Mutating a minibinder against bacterial peptide deformylase

Target, bacterial peptide deformylase: MTDYSKCKLTRFPTPVLEQRAEAIAEINDDIRRLADRMIDLMVETQGVGFAAPQAGVNLRMFVVSLDSSRDSAKVYINPDIEVSGPMVSHEEGCLSLPGIYSQIQRHAKCKVTATDLDGNRFTEDAEGLLARAFQHEYDHLEGTMIKDRMSRPAKIKARRRLKQLLDAYHQTDAAS

Starting binder: MSEARREAYRRLRAFVARFREAFYARRASGDDPDSPPRHPSFRFFSEEDFEEIRRYAERRAERR

Predicted structure:
């Protein structure tokens, strides 16, 4: 039994954020507790999405709530994504990359196929903000963050902040 | 306007207020005072995004 109730937000460069997440073989009470904790973390931070690697867990699950409320939250287990439509650009940030914001190109539309907490497979079409949220959260399951999608000029602008995150991570590791 | 729809508007207002409160708290903390604080996942919702969130909240409230 794994206790996910105390998972905390992870920040770059924590290794789990850059790994491909592993499929969830069984939806048991531990997975339900993980989903519940992820929703708490998303709501506490006013996020519209949250992926398991951001809680330090290398599993293929994310949650989305466009109004950042628990009542609206939906859980996506072992998702697949199909993208379509033209590329559009909008500013994005990431809880795991504090202080980094950039214009990110996403497909205008996508279709997510995923499993819910009851084990039922479902498909959801999206456009607009929801499509951007789905692509953003799916990236986390592939070990990809906005730092990997931003333009070269934006990446140069962000280099100081990325270094600060690296230094903070290593200072914490050295102090323990 | 139905009670469910009024509740959805109240929730949306509360969400926007918390977002704006974080914006001003970050300015008070001495982060770049000329830049607005950033939303954890997205910097600012466009008018289209805000309208999408409003409709989303309305639909969720009406299902009750």
């Amino acid at each position: 039994m794994t206790d996910y109730s105390k998972c905390k937000l992870t920040r770059f460069p924590t290794p789990v954020l850059e790994q491909r997440a592993e499929a969830i073989a069984e939806i048991n009470d531990d997975i339900r507790r993980l989903a519940d904790r992820m929703i708490d973390l998303m709501v506490e931070t006013q996020g519209v999405g949250f992926a398991a690697p951001q809680a330090g867990v290398n599993l293929r699950m994310f949650v989305v709530s466009l109004d950042s409320s628990r009542d609206s939250a939906k859980v996506y287990i072992n998702p697949d994504i199909e993208v379509s439509g033209p590329m559009v650009s909008h500013e994005e940030g990431c809880l795991s990359l504090p202080g980094i914001y950039s214009q990110i190109q996403r497909h205008a539309k996508c279709k997510v196929t995923a499993t819910d907490l009851d084990g039922n497979r479902f498909t959801e079409d999206a456009e607009g903000l929801l499509a951007r949220a789905f692509q953003h959260e799916y990236d986390h399951l592939e070990g990809t963050m906005i730092k990997d999608r931003m333009s070269r000029p934006a990446k140069i602008k962000a280099r100081r902040r990325l270094k600060q995150l690296l230094d903070a991570y290593h200072q914490t590791d050295a102090a323990s | 306007m139905s009670e469910a729809r009024r509740e959805a508007y109240r929730r949306l207002r509360a969400f926007v207020a918390r977002f704006r409160e974080a914006f001003y708290a970050r300015r008070a903390s001495g982060d770049d005072p000329d830049s607005p604080p950033r939303h954890p996942s997205f910097r600012f919702f466009s008018e289209e995004d805000f309208e999408e969130i409003r409709r989303y909240a309305e639909r969720r409230a009406e299902r009750r």

All structures and binding effects described here were computed, and none was measured.

The first variant was F44Y, in the binder's loop. The starting design had no reliable placement on the target, so Phe44 had no assignable contacts. Checked in silico, the mutation looked like a wash and was dropped. The added hydroxyl left the placement unresolved.

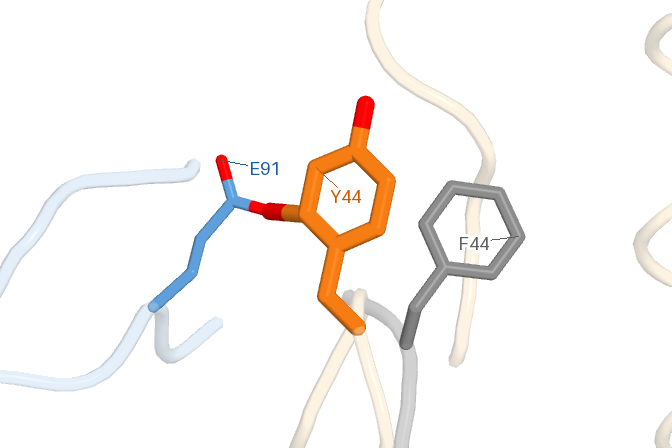
F44Y near target Glu91, with the old side chain gray, the new one orange and target residues blue. Throughout, dashed lines are the polar contacts of just the one model drawn; the text follows the consensus of the predictions, so the two can differ.

R11K+Y56L changed one residue in each binder helix, neither with known partners. Predicted affinity stood below that of the starting design. The variant also lacked a reliable placement, so contacts could not explain the decline.

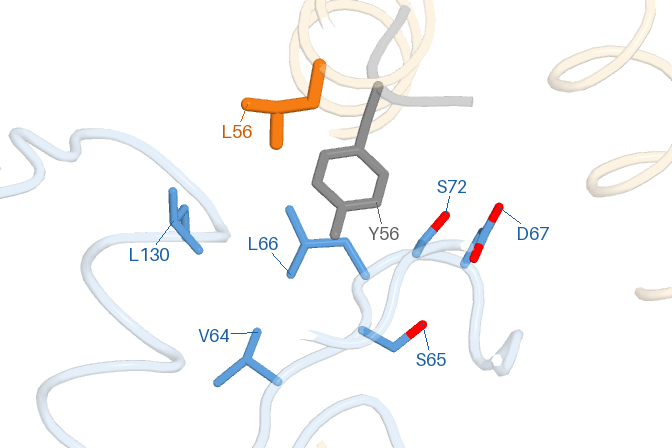
Y56L near target Val64, Leu66, Ser72 and Leu130.

A57D put a charge on the binder's second helix, where Ala57 had no established contacts. Of the two, the starting design was the better predicted binder. Aspartate favors helices less than alanine does, a possible cause that the uncertain model could not confirm.

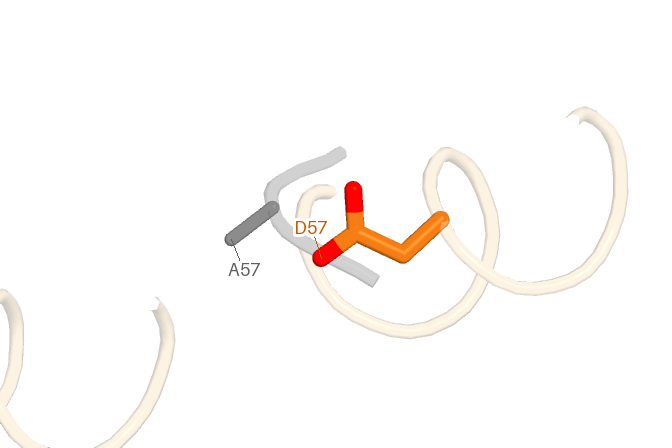
A57D, with the old binder overlaid on the new pose and no target residue close enough to draw.

R38P+P40I removed one loop proline and introduced another, again at positions without known contacts. The computed result was about even, and the placement remained uncertain. The starting design was kept.

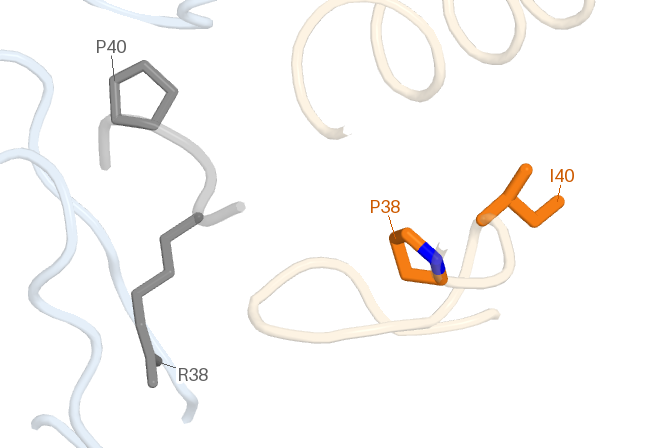
R38P+P40I, with the old binder overlaid on the new pose and no target residue within drawing range.

F42H+Y56W replaced two aromatic binder residues with no assigned partners, one in the loop and one in the second helix. Predicted affinity rose, and this became the best design so far. The binder now had a credible pose. Trp56 lay against target Val64, Ser65, Leu66, Ser72 and Leu130 and hydrogen-bonded to the Ser72 backbone, while His42 made no consistent contact. The broad indole, with its NH donor, probably suited this partly hydrophobic patch, although the two mutations were not tested separately.

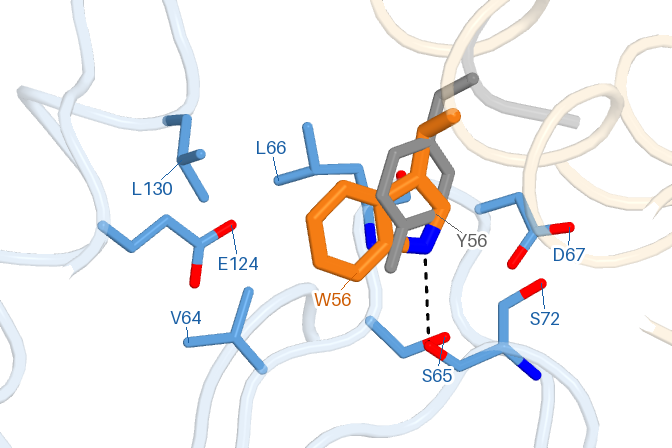
Y56W among target Val64, Ser65, Leu66, Ser72 and Leu130.

In R26L+F44L, binder Arg26 had hydrogen-bonded to the backbone of target Thr45 and touched Leu95, while binder Phe44 had rested on target Glu91, Glu92 and Tyr101. The models made the best design so far the better binder of the two. Leu26 had no lasting contact, and Leu44 kept the glutamates but lost Tyr101. Binder Arg18, Phe23 and Arg43 also lost contacts, so the cost may have been spread across the interface.

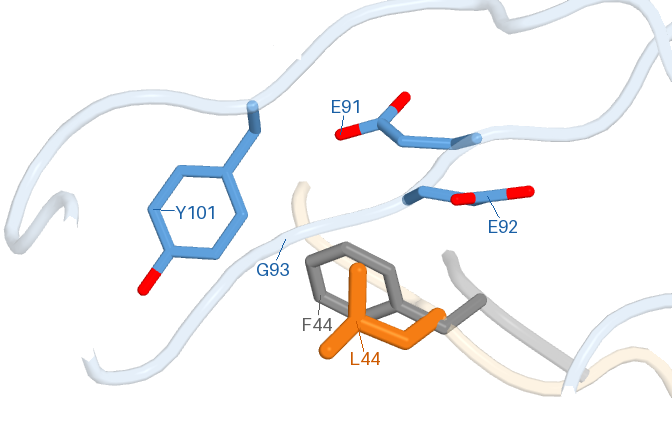
F44L beside target Glu91, Glu92, Gly93 and Tyr101.

S41T added a methyl group to binder Ser41, a loop residue with no persistent target contact. In silico it looked like an upgrade, and it was carried forward. The pose shifted, and Thr41 nestled against target Gly93 and Cys94, forming a backbone-to-backbone hydrogen bond with Gly93. Binder His42, Trp56 and Arg60 gained contacts, while Arg11, Phe15 and Arg18 lost some. Threonine's branched side chain may have both filled space and favored a loop shape suited to backbone pairing.

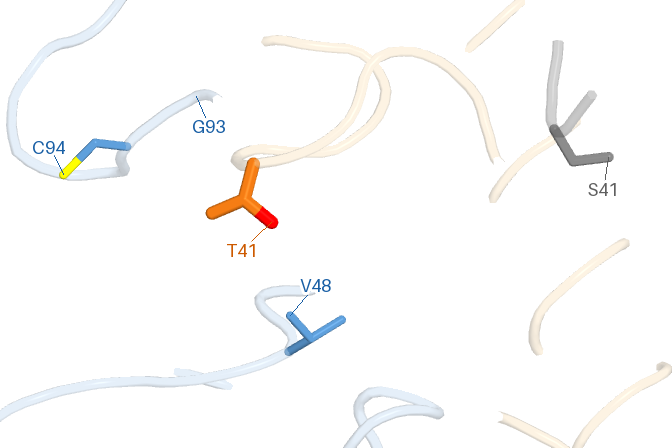
S41T near target Val48, Gly93 and Cys94, with the old binder overlaid on the new pose.

P33N+F45H changed binder Pro33, which had no regular partner, and Phe45, which leaned on target Leu129. Predicted affinity fell far below that of the best design so far, and the pose became unreliable. Polar histidine was plausibly a poorer cover for the leucine, though losing the proline could also have loosened the loop.

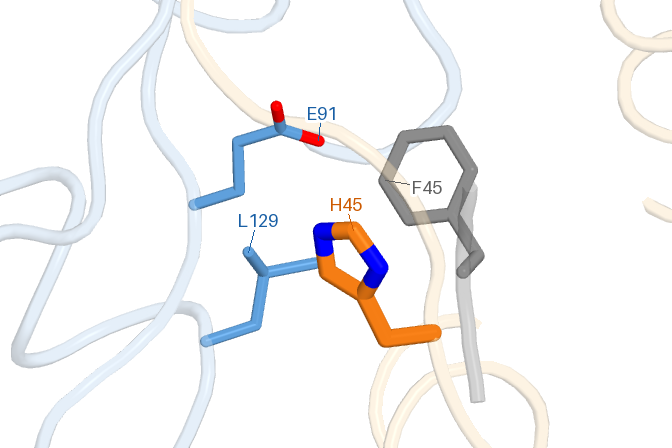
F45H near target Glu91 and Leu129.

Before R43P+E52Q, binder Arg43 formed a salt bridge with target Glu91 and touched Tyr101. Binder Glu52, in the second helix, sat against target Gly128 and Leu129 and hydrogen-bonded to the Leu129 backbone. Of the two designs, the variant was the weaker predicted binder. Pro43 touched target Glu91 and Glu92 but could not form the salt bridge, and binder Thr41 lost its pairing with target Gly93. Gln52 bonded to the backbone of target Glu127, Leu129 and Leu130. The disrupted loop was a likely contributor, as was the lost charge at position 52.

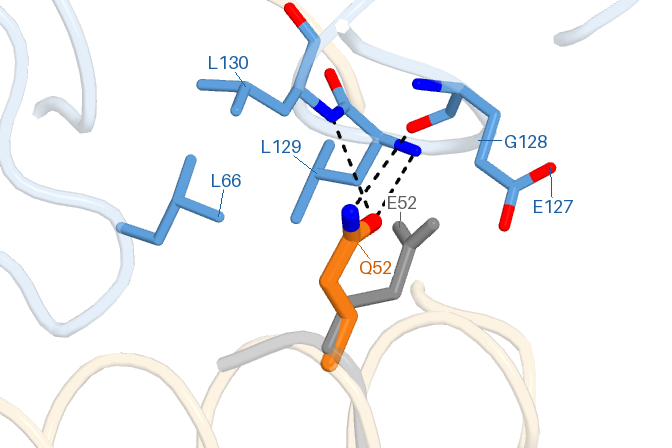
E52Q beside target Leu66 and Glu127 through Leu130.

H39N+P40I altered neighbors in the binder's loop. His39 had hydrogen-bonded to the backbone of target Gln46, and Pro40 had contacted target Thr45 and Leu95. The computation showed little difference, and the pair was not kept. Asn39 only grazed the target, Ile40 touched target Gln46, and binder Arg64 gained a salt bridge with target Asp71. Gains and losses may have cancelled.

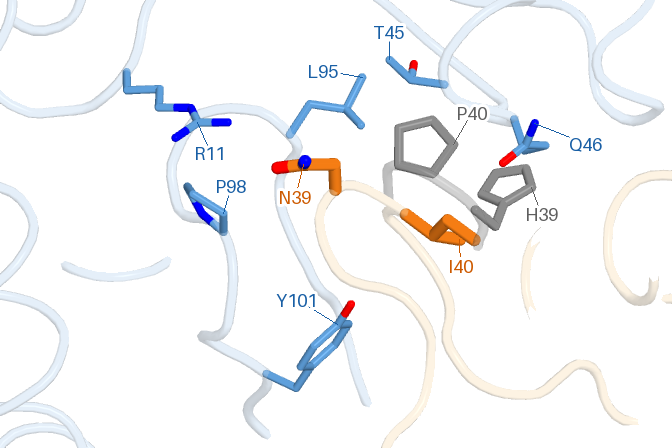
H39N+P40I near target Thr45, Gln46, Leu95 and Tyr101, with the old binder overlaid on the new pose.

R11F+F15L lay in the binder's first helix. Arg11 had formed a salt bridge with target Asp71 and a hydrogen bond with Ser72, and binder Phe15 had covered target Asp67 and Ser68. Modelled affinity stood far below that of the best design so far, with no dependable pose. Phenylalanine could not replace arginine's polar bonds to this acidic, serine-rich loop, and leucine offered less surface than a ring. Either change could have been responsible.

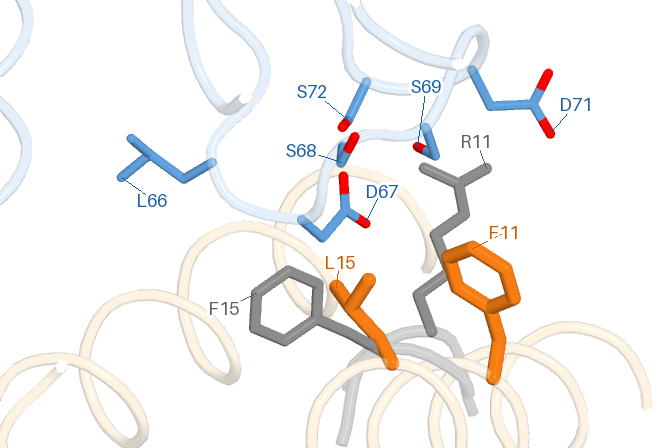
R11F+F15L along target Asp67, Ser68, Asp71 and Ser72.

T41N+E52H replaced binder Thr41, paired with target Gly93 and touching Cys94, and binder Glu52, which met target Gly128 and the Leu129 backbone. The best design so far remained the better predicted binder. In a shifted pose, Asn41 had no stable contact, and His52 touched target Leu66 and Leu130 without the backbone hydrogen bond. Losing two bonds to the target's main chain probably outweighed the contacts gained elsewhere.

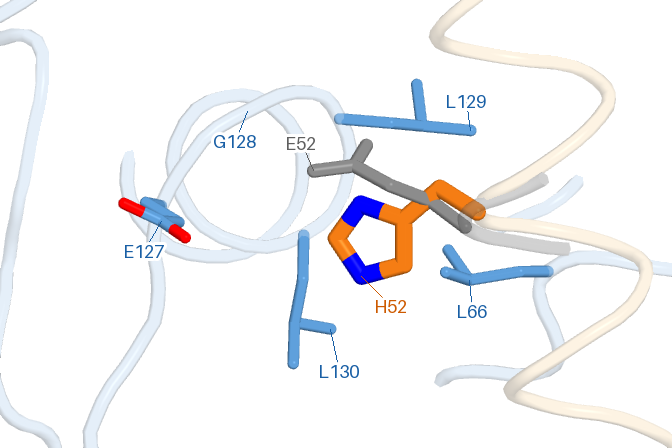
E52H beside target Leu66 and Glu127 through Leu130.

R38Q+F44R changed binder loop residues that by then only brushed the target, Arg38 at Gln46 and Phe44 at Glu91. In silico this looked like a wash, and it was set aside. Neither new side chain held a contact, although binder Arg64 gained a hydrogen bond to the backbone of target Asp71. Both positions seemed peripheral in this pose.

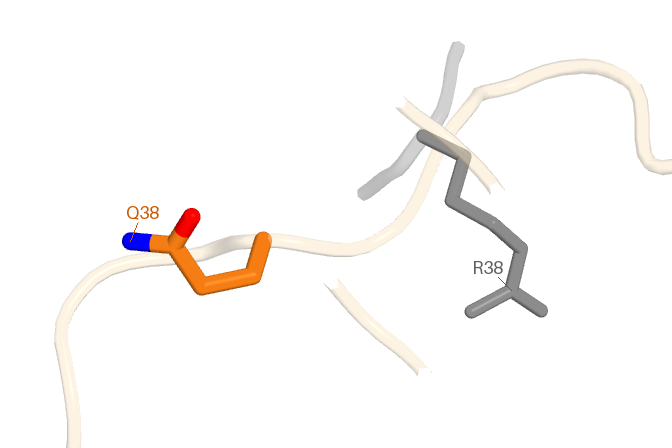
R38Q, with the old binder overlaid on the new pose and no target residue near enough to show.

T41R+I53R replaced binder Thr41, at target Gly93 and Cys94, and binder Ile53, which sat against target Leu66, Asp67 and Leu129. Predicted affinity dropped far below that of the best design so far, and no trustworthy pose remained. Long, charged arginines probably fitted poorly against the two leucines or at the close backbone pairing, but their effects could not be separated.

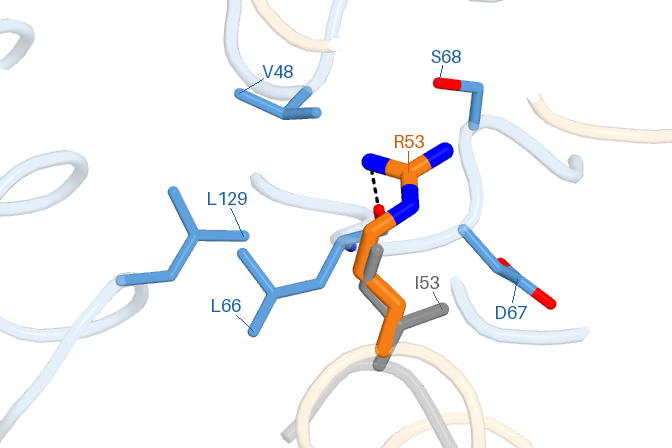
I53R among target Val48, Leu66, Asp67 and Leu129.

F23L+P40I changed binder Phe23, in the first helix and without a consistent contact, and binder Pro40, which rested on target Thr45 and Leu95. Of the two designs, the variant was by far the better predicted binder, and it became the best design so far. Leu23 made no steady contact either, while the Ile40 backbone hydrogen-bonded to target Tyr101. The gain came even though binder Arg11 lost its salt bridge with target Asp71, binder Glu7 approached that same acid, and binder His42 lost its hold on target Leu129. Replacing proline frees a backbone NH, which may have helped. However, P40I had appeared in two neutral variants, so Leu23 or the surrounding sequence probably mattered too.

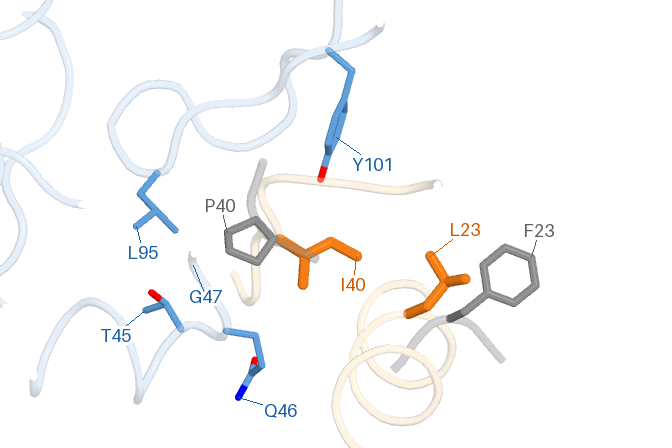
F23L+P40I near target Thr45, Gln46, Leu95 and Tyr101.

In H42I+E52Q, binder His42 had only skimmed target Val48 and Leu129. Binder Glu52 had touched target Leu66, Gly128 and Leu129 and bonded to the backbone of Leu129 and Leu130. Checked in silico, the pair looked like a large downgrade. Ile42 contacted target Leu129 and Gln52 kept the backbone bonds, but binder Thr41 lost target Cys94 and Leu95, and binder Arg11 lost target Asp67. Target Leu129 and Leu130 lie at the start of a helix, where exposed NH groups may prefer a carboxylate to a neutral amide.

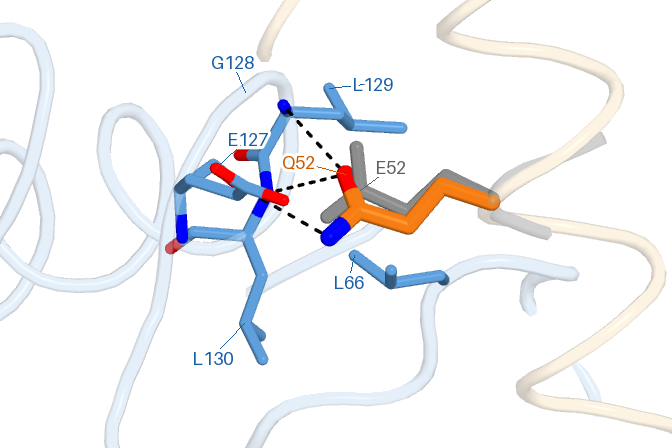
E52Q next to target Leu66, Gly128, Leu129 and Leu130.

R26L+E52Q changed binder Arg26, now without a regular contact, and Glu52, still bonded to the backbone of target Leu129 and Leu130. Predicted affinity stood far below that of the best design so far. Leu26 barely reached target Tyr101, and Gln52 again kept the backbone bonds. The pose shifted, and although the binder's first helix gained contacts, its loop lost the bonds to target Tyr101 and Gly93. Every variant replacing Glu52 had fared worse, which suggested that its charge mattered, but each also carried a second mutation.

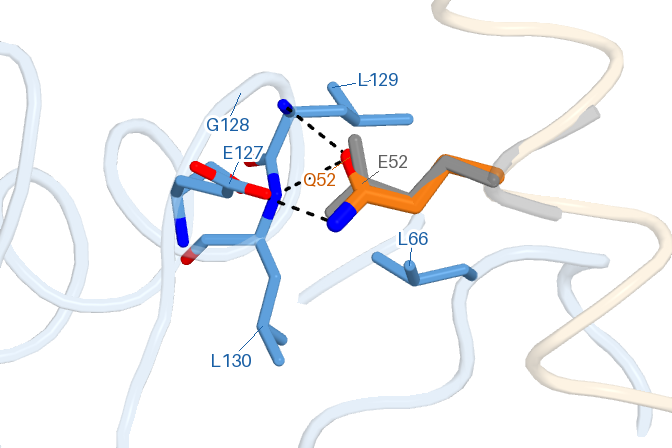
E52Q facing target Leu66 and Glu127 through Leu130.

The best design overall carried F23L+P40I+S41T+F42H+Y56W. It had a confidently modelled interface and was predicted to bind far better than the start.

Final binder: MSEARREAYRRLRAFVARFREALYARRASGDDPDSPPRHITHRFFSEEDFEEIRRWAERRAERR

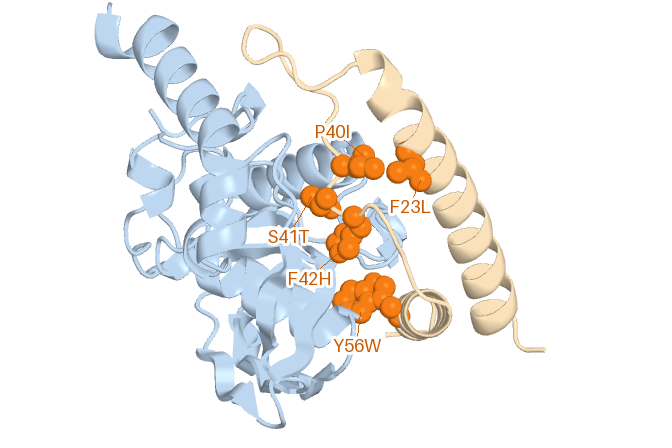
The final complex, with the target pale blue, the binder pale orange and side chains that differ from the start as orange spheres.

Against this target, the predictions favored a second binder helix with tryptophan at 56, over target Val64, Leu66 and Leu130, and hydrophobic Ile53 against target Leu66 and Leu129. Binder Phe45 also covered Leu129. Beside these, the models preferred glutamate at binder position 52, facing the backbone of target Leu129 and Leu130, while binder Asp49 formed a salt bridge with target Arg132.

In the binder's loop, they favored threonine at 41, paired with target Gly93, the best-supported choice because it was tested alone. Around it, the Ile40 backbone and His39 bonded to target Tyr101, and Arg43 paired with target Glu91. On the binder's first helix, Arg11, aromatic Phe15 and Arg18 engaged the target loop from Asp67 to Ser72. Binder positions 38 and 44 appeared more tolerant.

The predictions disfavored replacing binder Glu52 or Arg26, placing arginine at 41 and 53, proline at 43 or histidine at 45, and removing Arg11 and Phe15 together. These cautions all came from paired mutations, so the share of each position remained uncertain.